# Nanobody designs against ribosome hibernation promoting factor

Target, ribosome hibernation promoting factor from Lentisphaerota (possibly one domain of it): MEIIVSGRHFTVTNELKSHVEDKLNAILSDKHLKISSVRVVLSVEKNRSQAEIVVNGKNLSFEADHDAYDMYEAIDKTVLKIEHQLSKRVDKLQDHHKKDSKPVLAEEATEEAAD

Starting nanobody: DVQLVESGGGLVQAGGSLRLSCAASGFTISDYSMYWGRQAPGKGREWVSGIYADDGTIAYASSVKGRFTISRDNAKNTLYLQMNNLKPEDTALYYCVKAGPPPGGIPLSLEDYYYWGQGTQVTVSS

Predicted structure:
């Protein structure tokens, strides 16, 4: 799986790249999916940040974007949108043999927000 | 005006626990995304956990998920990180971070968008 991160009008720091890779690997590498490429475009305009993510693989394509004031929030919310699309696909494909097939990232965010 | 003062670090054995605190002044922490970052010796900075301003959503890096809990006390204007089941790889200088544009303008550099405290050292021995 190849993750390409680019920035519009700013230089993507190693911190941001690592954050993007951590979040995407967490939702994409534990699945039985053939992901070939992931393209991430980060942009800043005035006081808003946007993350756009396009995931391509064998017989699948997902894309999402999200705006926020904070770039980490924009990234995380976009990844969450991708995870939701992925979970719908994965629930149908992988599960009849496993007891513990469930979405990881979305569950944990919801649990902490309830407190 | 913005001040972030971290405390609660120290030396702890593997499997132990620490609670970090970040006393914030010059702004109201509930108005901004707040997070913890860390930097191990000789390595780059790493995002650890955050509470986002838009809706209070909490997120964690995969390496700490299930072991660390972020929280805040808005009345005390203080951010917390409860760290359980600590591992030697958690050894780092831990920073409290305020995210959000300064009033009046957005700097062109990402570094200028975030305010970092001085950090508190966490050392986990095996």
């Amino acid at each position: 799986m190849e993750i390409i991160v680019s920035g519009r009008h700013f230089t993507v720091t190693n911190e941001l790249k690592s954050h993007v890779e951590d979040k995407l690997n967490a939702i994409l590498s534990d699945k039985h999916l053939k992901i070939s490429s992931v393209r991430v475009v980060l942009s800043v305009e005035k006081n808003r940040s946007q993350a756009e993510i396009v995931v391509n693989g064998k017989n699948l394509s997902f894309e999402a974007d999200h705006d926020a004031y904070d770039m980490y929030e924009a990234i995380d919310k976009t990844v969450l949108k991708i995870e939701h699309q992925l979970s719908k696909r994965v629930d149908k494909l992988q599960d009849h043999h496993k007891k513990d097939s469930k979405p990881v990232l979305a569950e944990e965010a919801t649990e902490e927000a309830a407190d | 005006d913005v001040q972030l003062v971290e405390s609660g670090g120290g030396l702890v054995q593997a499997g132990g626990s620490l609670r970090l605190s970040c006393a914030a002044s010059g702004f109201t922490i509930s108005d901004y995304s707040m997070y913890w970052g860390r930097q191990a010796p000789g390595k780059g900075r790493e995002w650890v956990s955050g509470i986002y301003a838009d809706d209070g959503t909490i997120a964690y890096a995969s390496s700490v998920k299930g072991r660390f809990t972020i929280s805040r006390d808005n009345a005390k204007n203080t951010l917390y990180l409860q760290m359980n089941n600590l591992k030697p790889e958690d050894t780092a200088l831990y920073y409290c971070v305020k995210a959000g544009p300064p009033p009046g303008g957005i700097p062109l550099s990402l570094e200028d968008y975030y305010y970092w405290g001085q950090g508190t050292q966490v050392t986990v021995s095996s």

The site spans two helical stretches of the target, one carrying Glu15, Leu16, His19 and Lys23, the other Tyr72, Glu73, Asp76 and Lys77, along with the loop residues Tyr69 and Asp70. The nanobody's framework meets the first stretch, CDR2 meets the second, and CDR1 and CDR3 reach the loop. Residues are numbered sequentially along each chain, not by an antibody scheme. All structures and binding effects here are computed, and none has been measured.

1. D54E + I106Q raises predicted affinity over the starting design. In CDR2, Glu54 stays beside the target's like-charged Glu73 but adds a salt bridge to its Arg48, plausibly through longer reach. In CDR3, Gln106 grazes target Lys46, where isoleucine had no steady partner. Neither replacement is tested alone, and both enter the current lead.

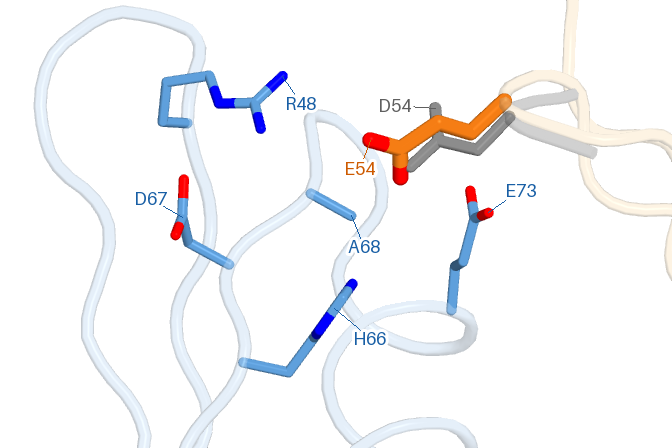
D54E, with the old side chain gray, the new one orange, and target residues including Arg48 and Glu73 blue. Only one of the repeated predictions is pictured each time, with dashes for its possible hydrogen bonds; the discussion ignores those that don't recur across predictions.

2. With Y52A + P107K, predicted affinity falls sharply. In the current lead, CDR2's Tyr52 rests against target Tyr72, Glu73 and Asp76 and hydrogen-bonds to Asp76, while CDR3's Pro107 only brushes target Asn47. The variant has no reliable pose. Losing the ring is the likelier cause, though the two effects are not separated.

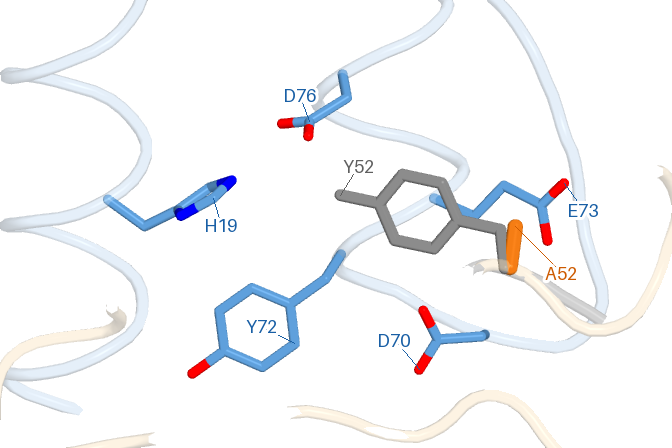
Y52A laid onto the earlier design's pose, near target Tyr72, Glu73 and Asp76.

3. Y35R is predicted to strengthen binding and joins the current lead. CDR1's Tyr35 touched target Asp70 and Tyr72 and hydrogen-bonded to Asp70, whereas Arg35 keeps only the Tyr72 contact. The contacts do not explain the gain, although a positive charge may suit this acidic neighborhood.

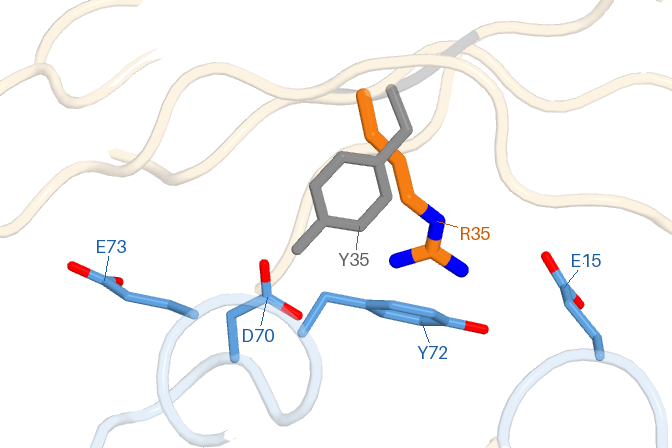
Y35R with target Asp70, Tyr72 and Glu73.

4. R35Y + A99N is predicted to weaken binding greatly. Tyr35 regains its hydrogen bond to target Asp70, and CDR3's Asn99 forms another where alanine simply lay against that residue. Giving up the arginine probably accounts for some of the loss, and added hydrogen bonds do not make up for it.

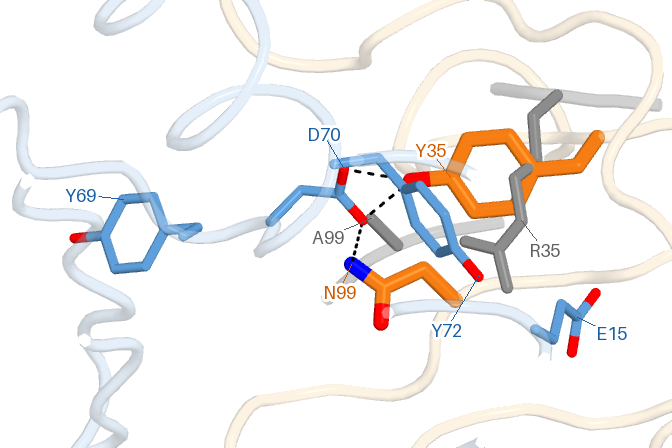
R35Y + A99N with target Tyr69, Asp70 and Tyr72.

5. Predicted affinity falls steeply with Y52K + T57Q. These CDR2 replacements remove the Tyr52 ring and the threonine that lay against target Lys77, and no dependable pose emerges. Lysine might seem to suit target Glu73 and Asp76, but a flexible chain probably cannot stand in for a broad, flat ring.

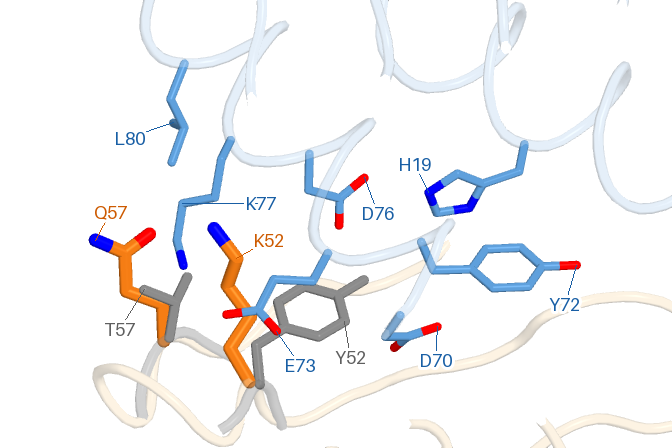
Y52K + T57Q laid onto the earlier design's pose, near target Glu73, Asp76 and Lys77.

6. For Y52I + A99P, predicted affinity falls. Ile52 touches target Glu73 and Lys77 but gives up Tyr72 and Asp76, and the nanobody's Glu54 loses hydrogen bonds to target His66 and Glu73. Pro99 keeps target Asp70 and adds Tyr69, which the nanobody's Tyr32 and Gly100 now also reach. The gains at the loop apparently fail to offset the losses along the helix.

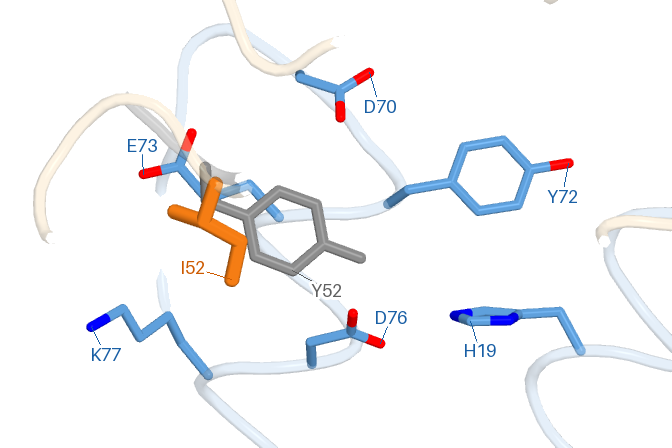
Y52I with target Tyr72, Glu73, Asp76 and Lys77.

7. A99I + Y113F brings a large fall in predicted affinity. In the current lead, CDR3's Tyr113 lies against target Val44 and hydrogen-bonds to the Lys46 backbone, while Phe113 only skims that region. Ile99 still touches target Asp70, but the nanobody's Tyr114 loses its hydrogen bond there. Crowding by the branched isoleucine is one possible explanation.

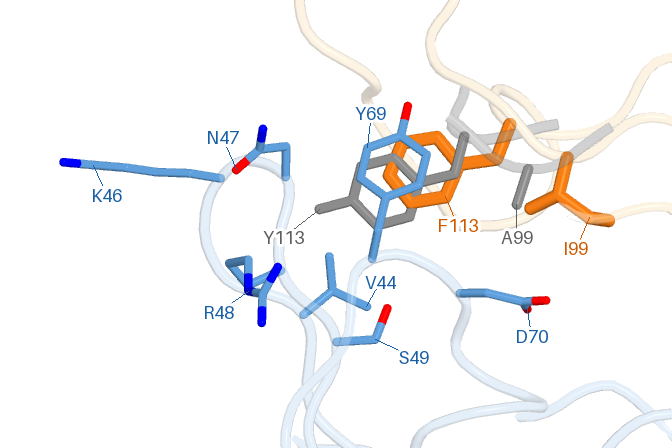
A99I + Y113F with target Val44, Lys46, Tyr69 and Asp70.

8. Y114F leaves predicted affinity essentially unchanged and is not carried forward. Without its hydroxyl, this CDR3 residue loses hydrogen bonds to target Asp70 and the Met71 backbone, but the ring settles against Tyr72. The nanobody's Pro101 also picks up target Tyr69. The hydroxyl appears dispensable, perhaps because packing compensates.

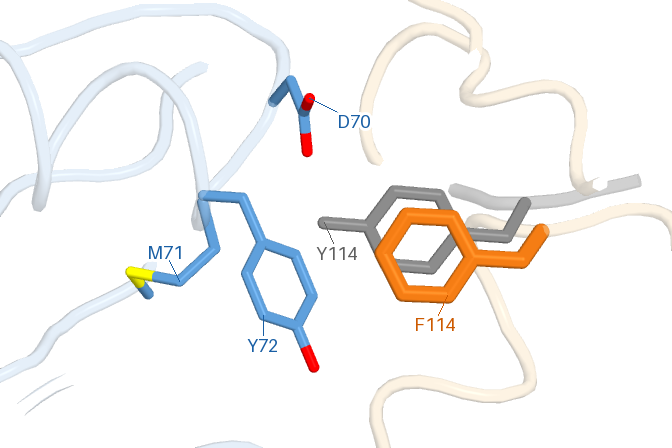
Y114F with target Asp70, Met71 and Tyr72.

9. R35I + D55N is predicted to weaken binding substantially. Ile35 touches target Tyr72 as arginine did, but carries no charge. In CDR2, Asn55 has no lasting contact, so the repulsion from target Glu73 disappears together with the salt bridge to Lys77. Either lost charge could be responsible.

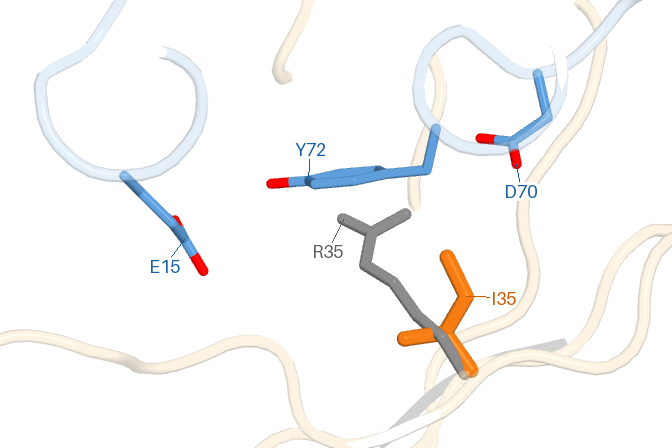
R35I with target Glu15, Asp70 and Tyr72.

10. Under R35M + Y113E, predicted affinity falls a long way. Met35 preserves the contact with target Tyr72, while Glu113 abandons target Val44 and Lys46 without finding a new partner. The pair removes a positive charge and adds a negative one, which may be unfavorable near the target's acidic residues.

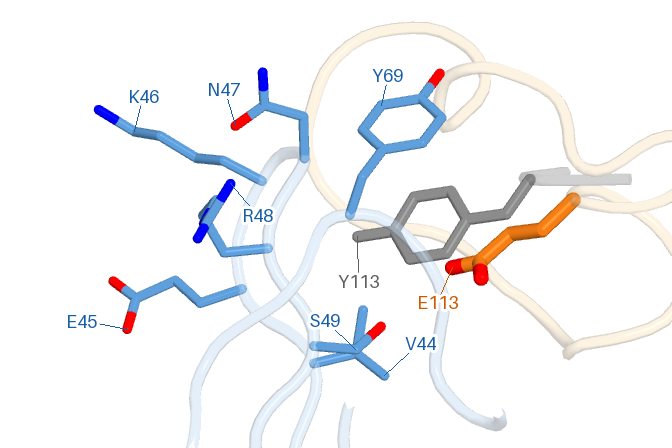
Y113E with target Val44, Glu45 and Lys46.

11. Y52G alone is predicted to weaken binding severely. Glycine offers nothing to cover target Tyr72, Glu73 and Asp76, and the complex cannot be modelled with confidence. This isolates the importance of Tyr52, although added backbone flexibility may contribute alongside the missing ring.

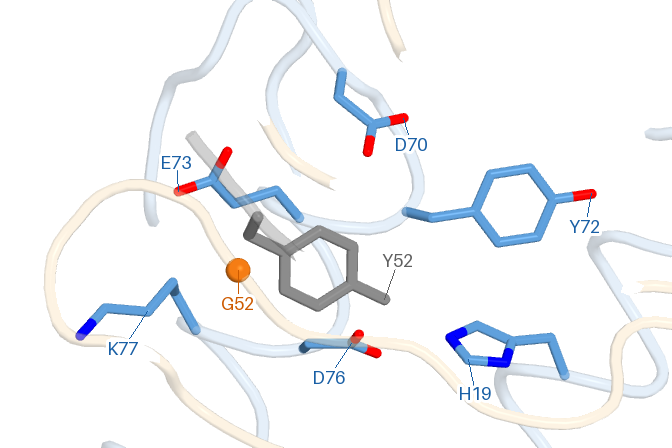
Y52G with target Tyr72, Glu73 and Asp76.

12. Predicted affinity holds roughly level with Y113L, and the current lead stays. Leu113 loses the hydrogen bond to the target's Lys46 backbone and only lightly meets Val44, Lys46 and Ser49. Tyr113's contacts therefore seem to matter little, which shifts suspicion in designs 7 and 10 toward the accompanying replacements without clearing phenylalanine or glutamate.

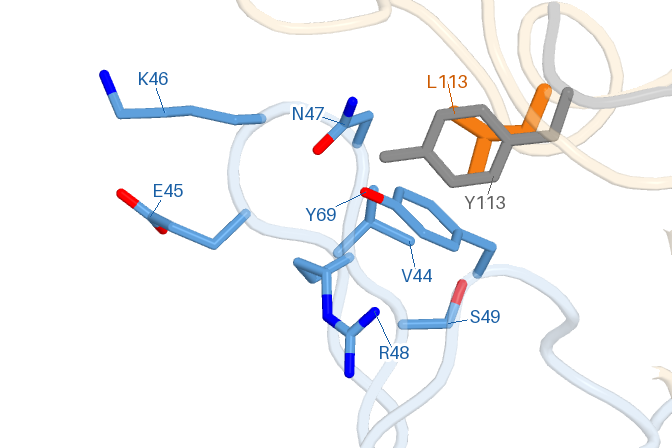
Y113L with target Val44, Lys46 and Ser49.

13. With T57L + Y113S, predicted affinity rises, and both replacements pass into the current lead. Leu57 keeps threonine's contact with target Lys77 and extends to Leu80, a natural hydrophobic partner. Ser113 gives up target Val44 and Lys46 and makes no persistent contact. The added leucine packing is a plausible source of the gain, but it is not isolated.

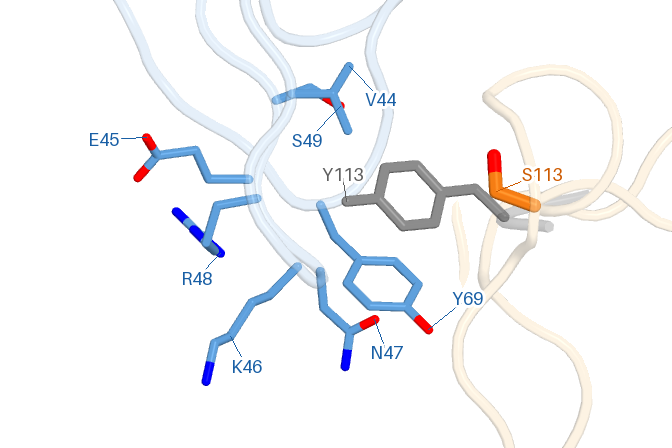
Y113S with target Val44, Lys46 and Tyr69.

14. Y52F + L110E is predicted to weaken binding heavily. Phe52 retains the ring's contacts with target Tyr72, Glu73 and Asp76 but cannot hydrogen-bond to Asp76. CDR3's Leu110 sat against target Phe10, Leu16 and Met71, and Glu110 loses all three. A carboxylate is a poor match for that nonpolar patch, though the missing hydroxyl may share the blame.

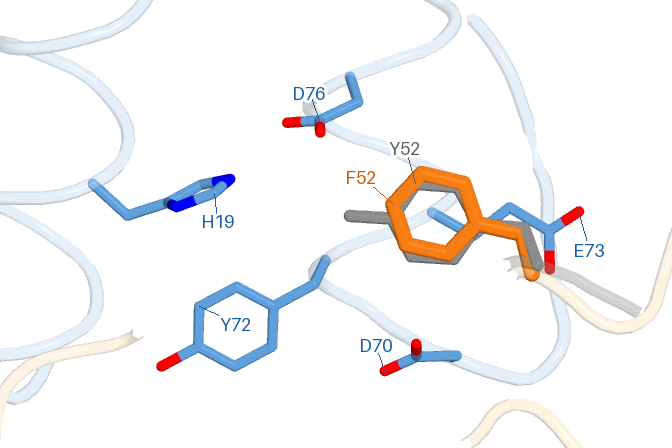
Y52F with target Tyr72, Glu73 and Asp76.

15. Predicted affinity falls markedly with S33R + R35L. In the current lead, CDR1's Ser33 touches target Asp70 and hydrogen-bonds to Glu73, and Arg35 now shows a salt bridge to Asp70 as well as its Tyr72 contact. The variant yields no trustworthy pose. Arginine may be too bulky at position 33, and leucine cannot supply the salt bridge.

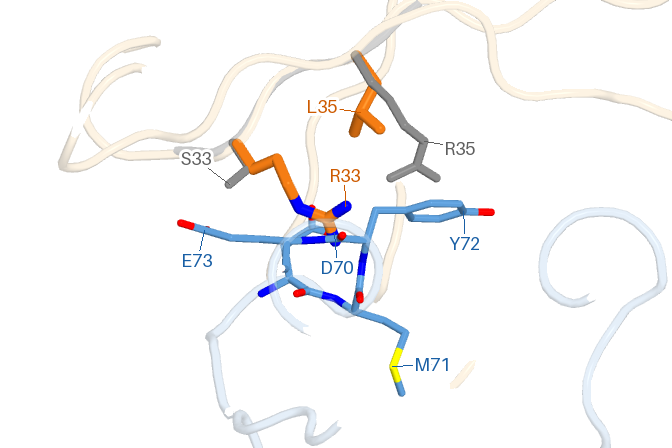
S33R + R35L laid onto the earlier design's pose, near target Asp70, Tyr72 and Glu73.

Design 13 is the best overall, carrying Y35R + D54E + T57L + I106Q + Y113S. Its predicted affinity is far above that of the start, and its interface is modelled with confidence.

Final nanobody: DVQLVESGGGLVQAGGSLRLSCAASGFTISDYSMRWGRQAPGKGREWVSGIYAEDGLIAYASSVKGRFTISRDNAKNTLYLQMNNLKPEDTALYYCVKAGPPPGGQPLSLEDSYYWGQGTQVTVSS

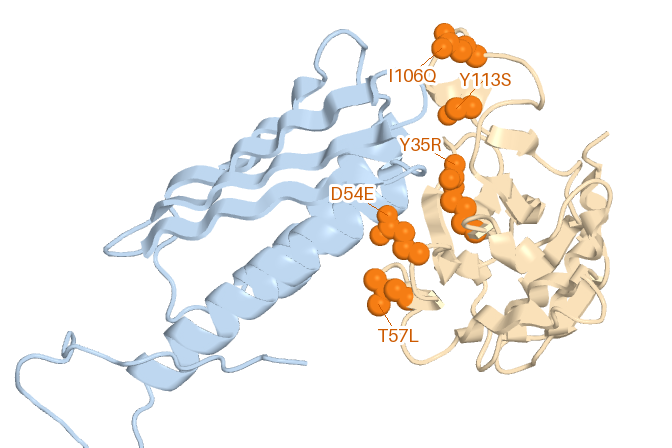
The whole final complex, with the target pale blue, the nanobody pale orange, and side chains that differ from the start as orange spheres.

The predictions favor a binder built around the target's Asp70 to Lys77 stretch. On the nanobody, they call for tyrosine at 52 to cover target Tyr72, Glu73 and Asp76, and arginine at 35 beside target Asp70 and Tyr72. These two positions have support from single replacements. Paired replacements suggest small residues at 33 and 99, acidic ones at 54 and 55, both of which finally pair with target Lys77, and leucines at 57 and 110 for target Leu80 and the Phe10, Leu16 and Met71 patch. The framework's Arg45, Trp47, Tyr60 and Ser62 contact the other helix but are untested.

Nanobody position 113 accepts leucine or, alongside Leu57, serine, and position 114 can do without its hydroxyl. The predictions argue against removing the ring at 52, neutralizing 35, adding bulk at 33 or 99, or placing a charge against the nonpolar patch.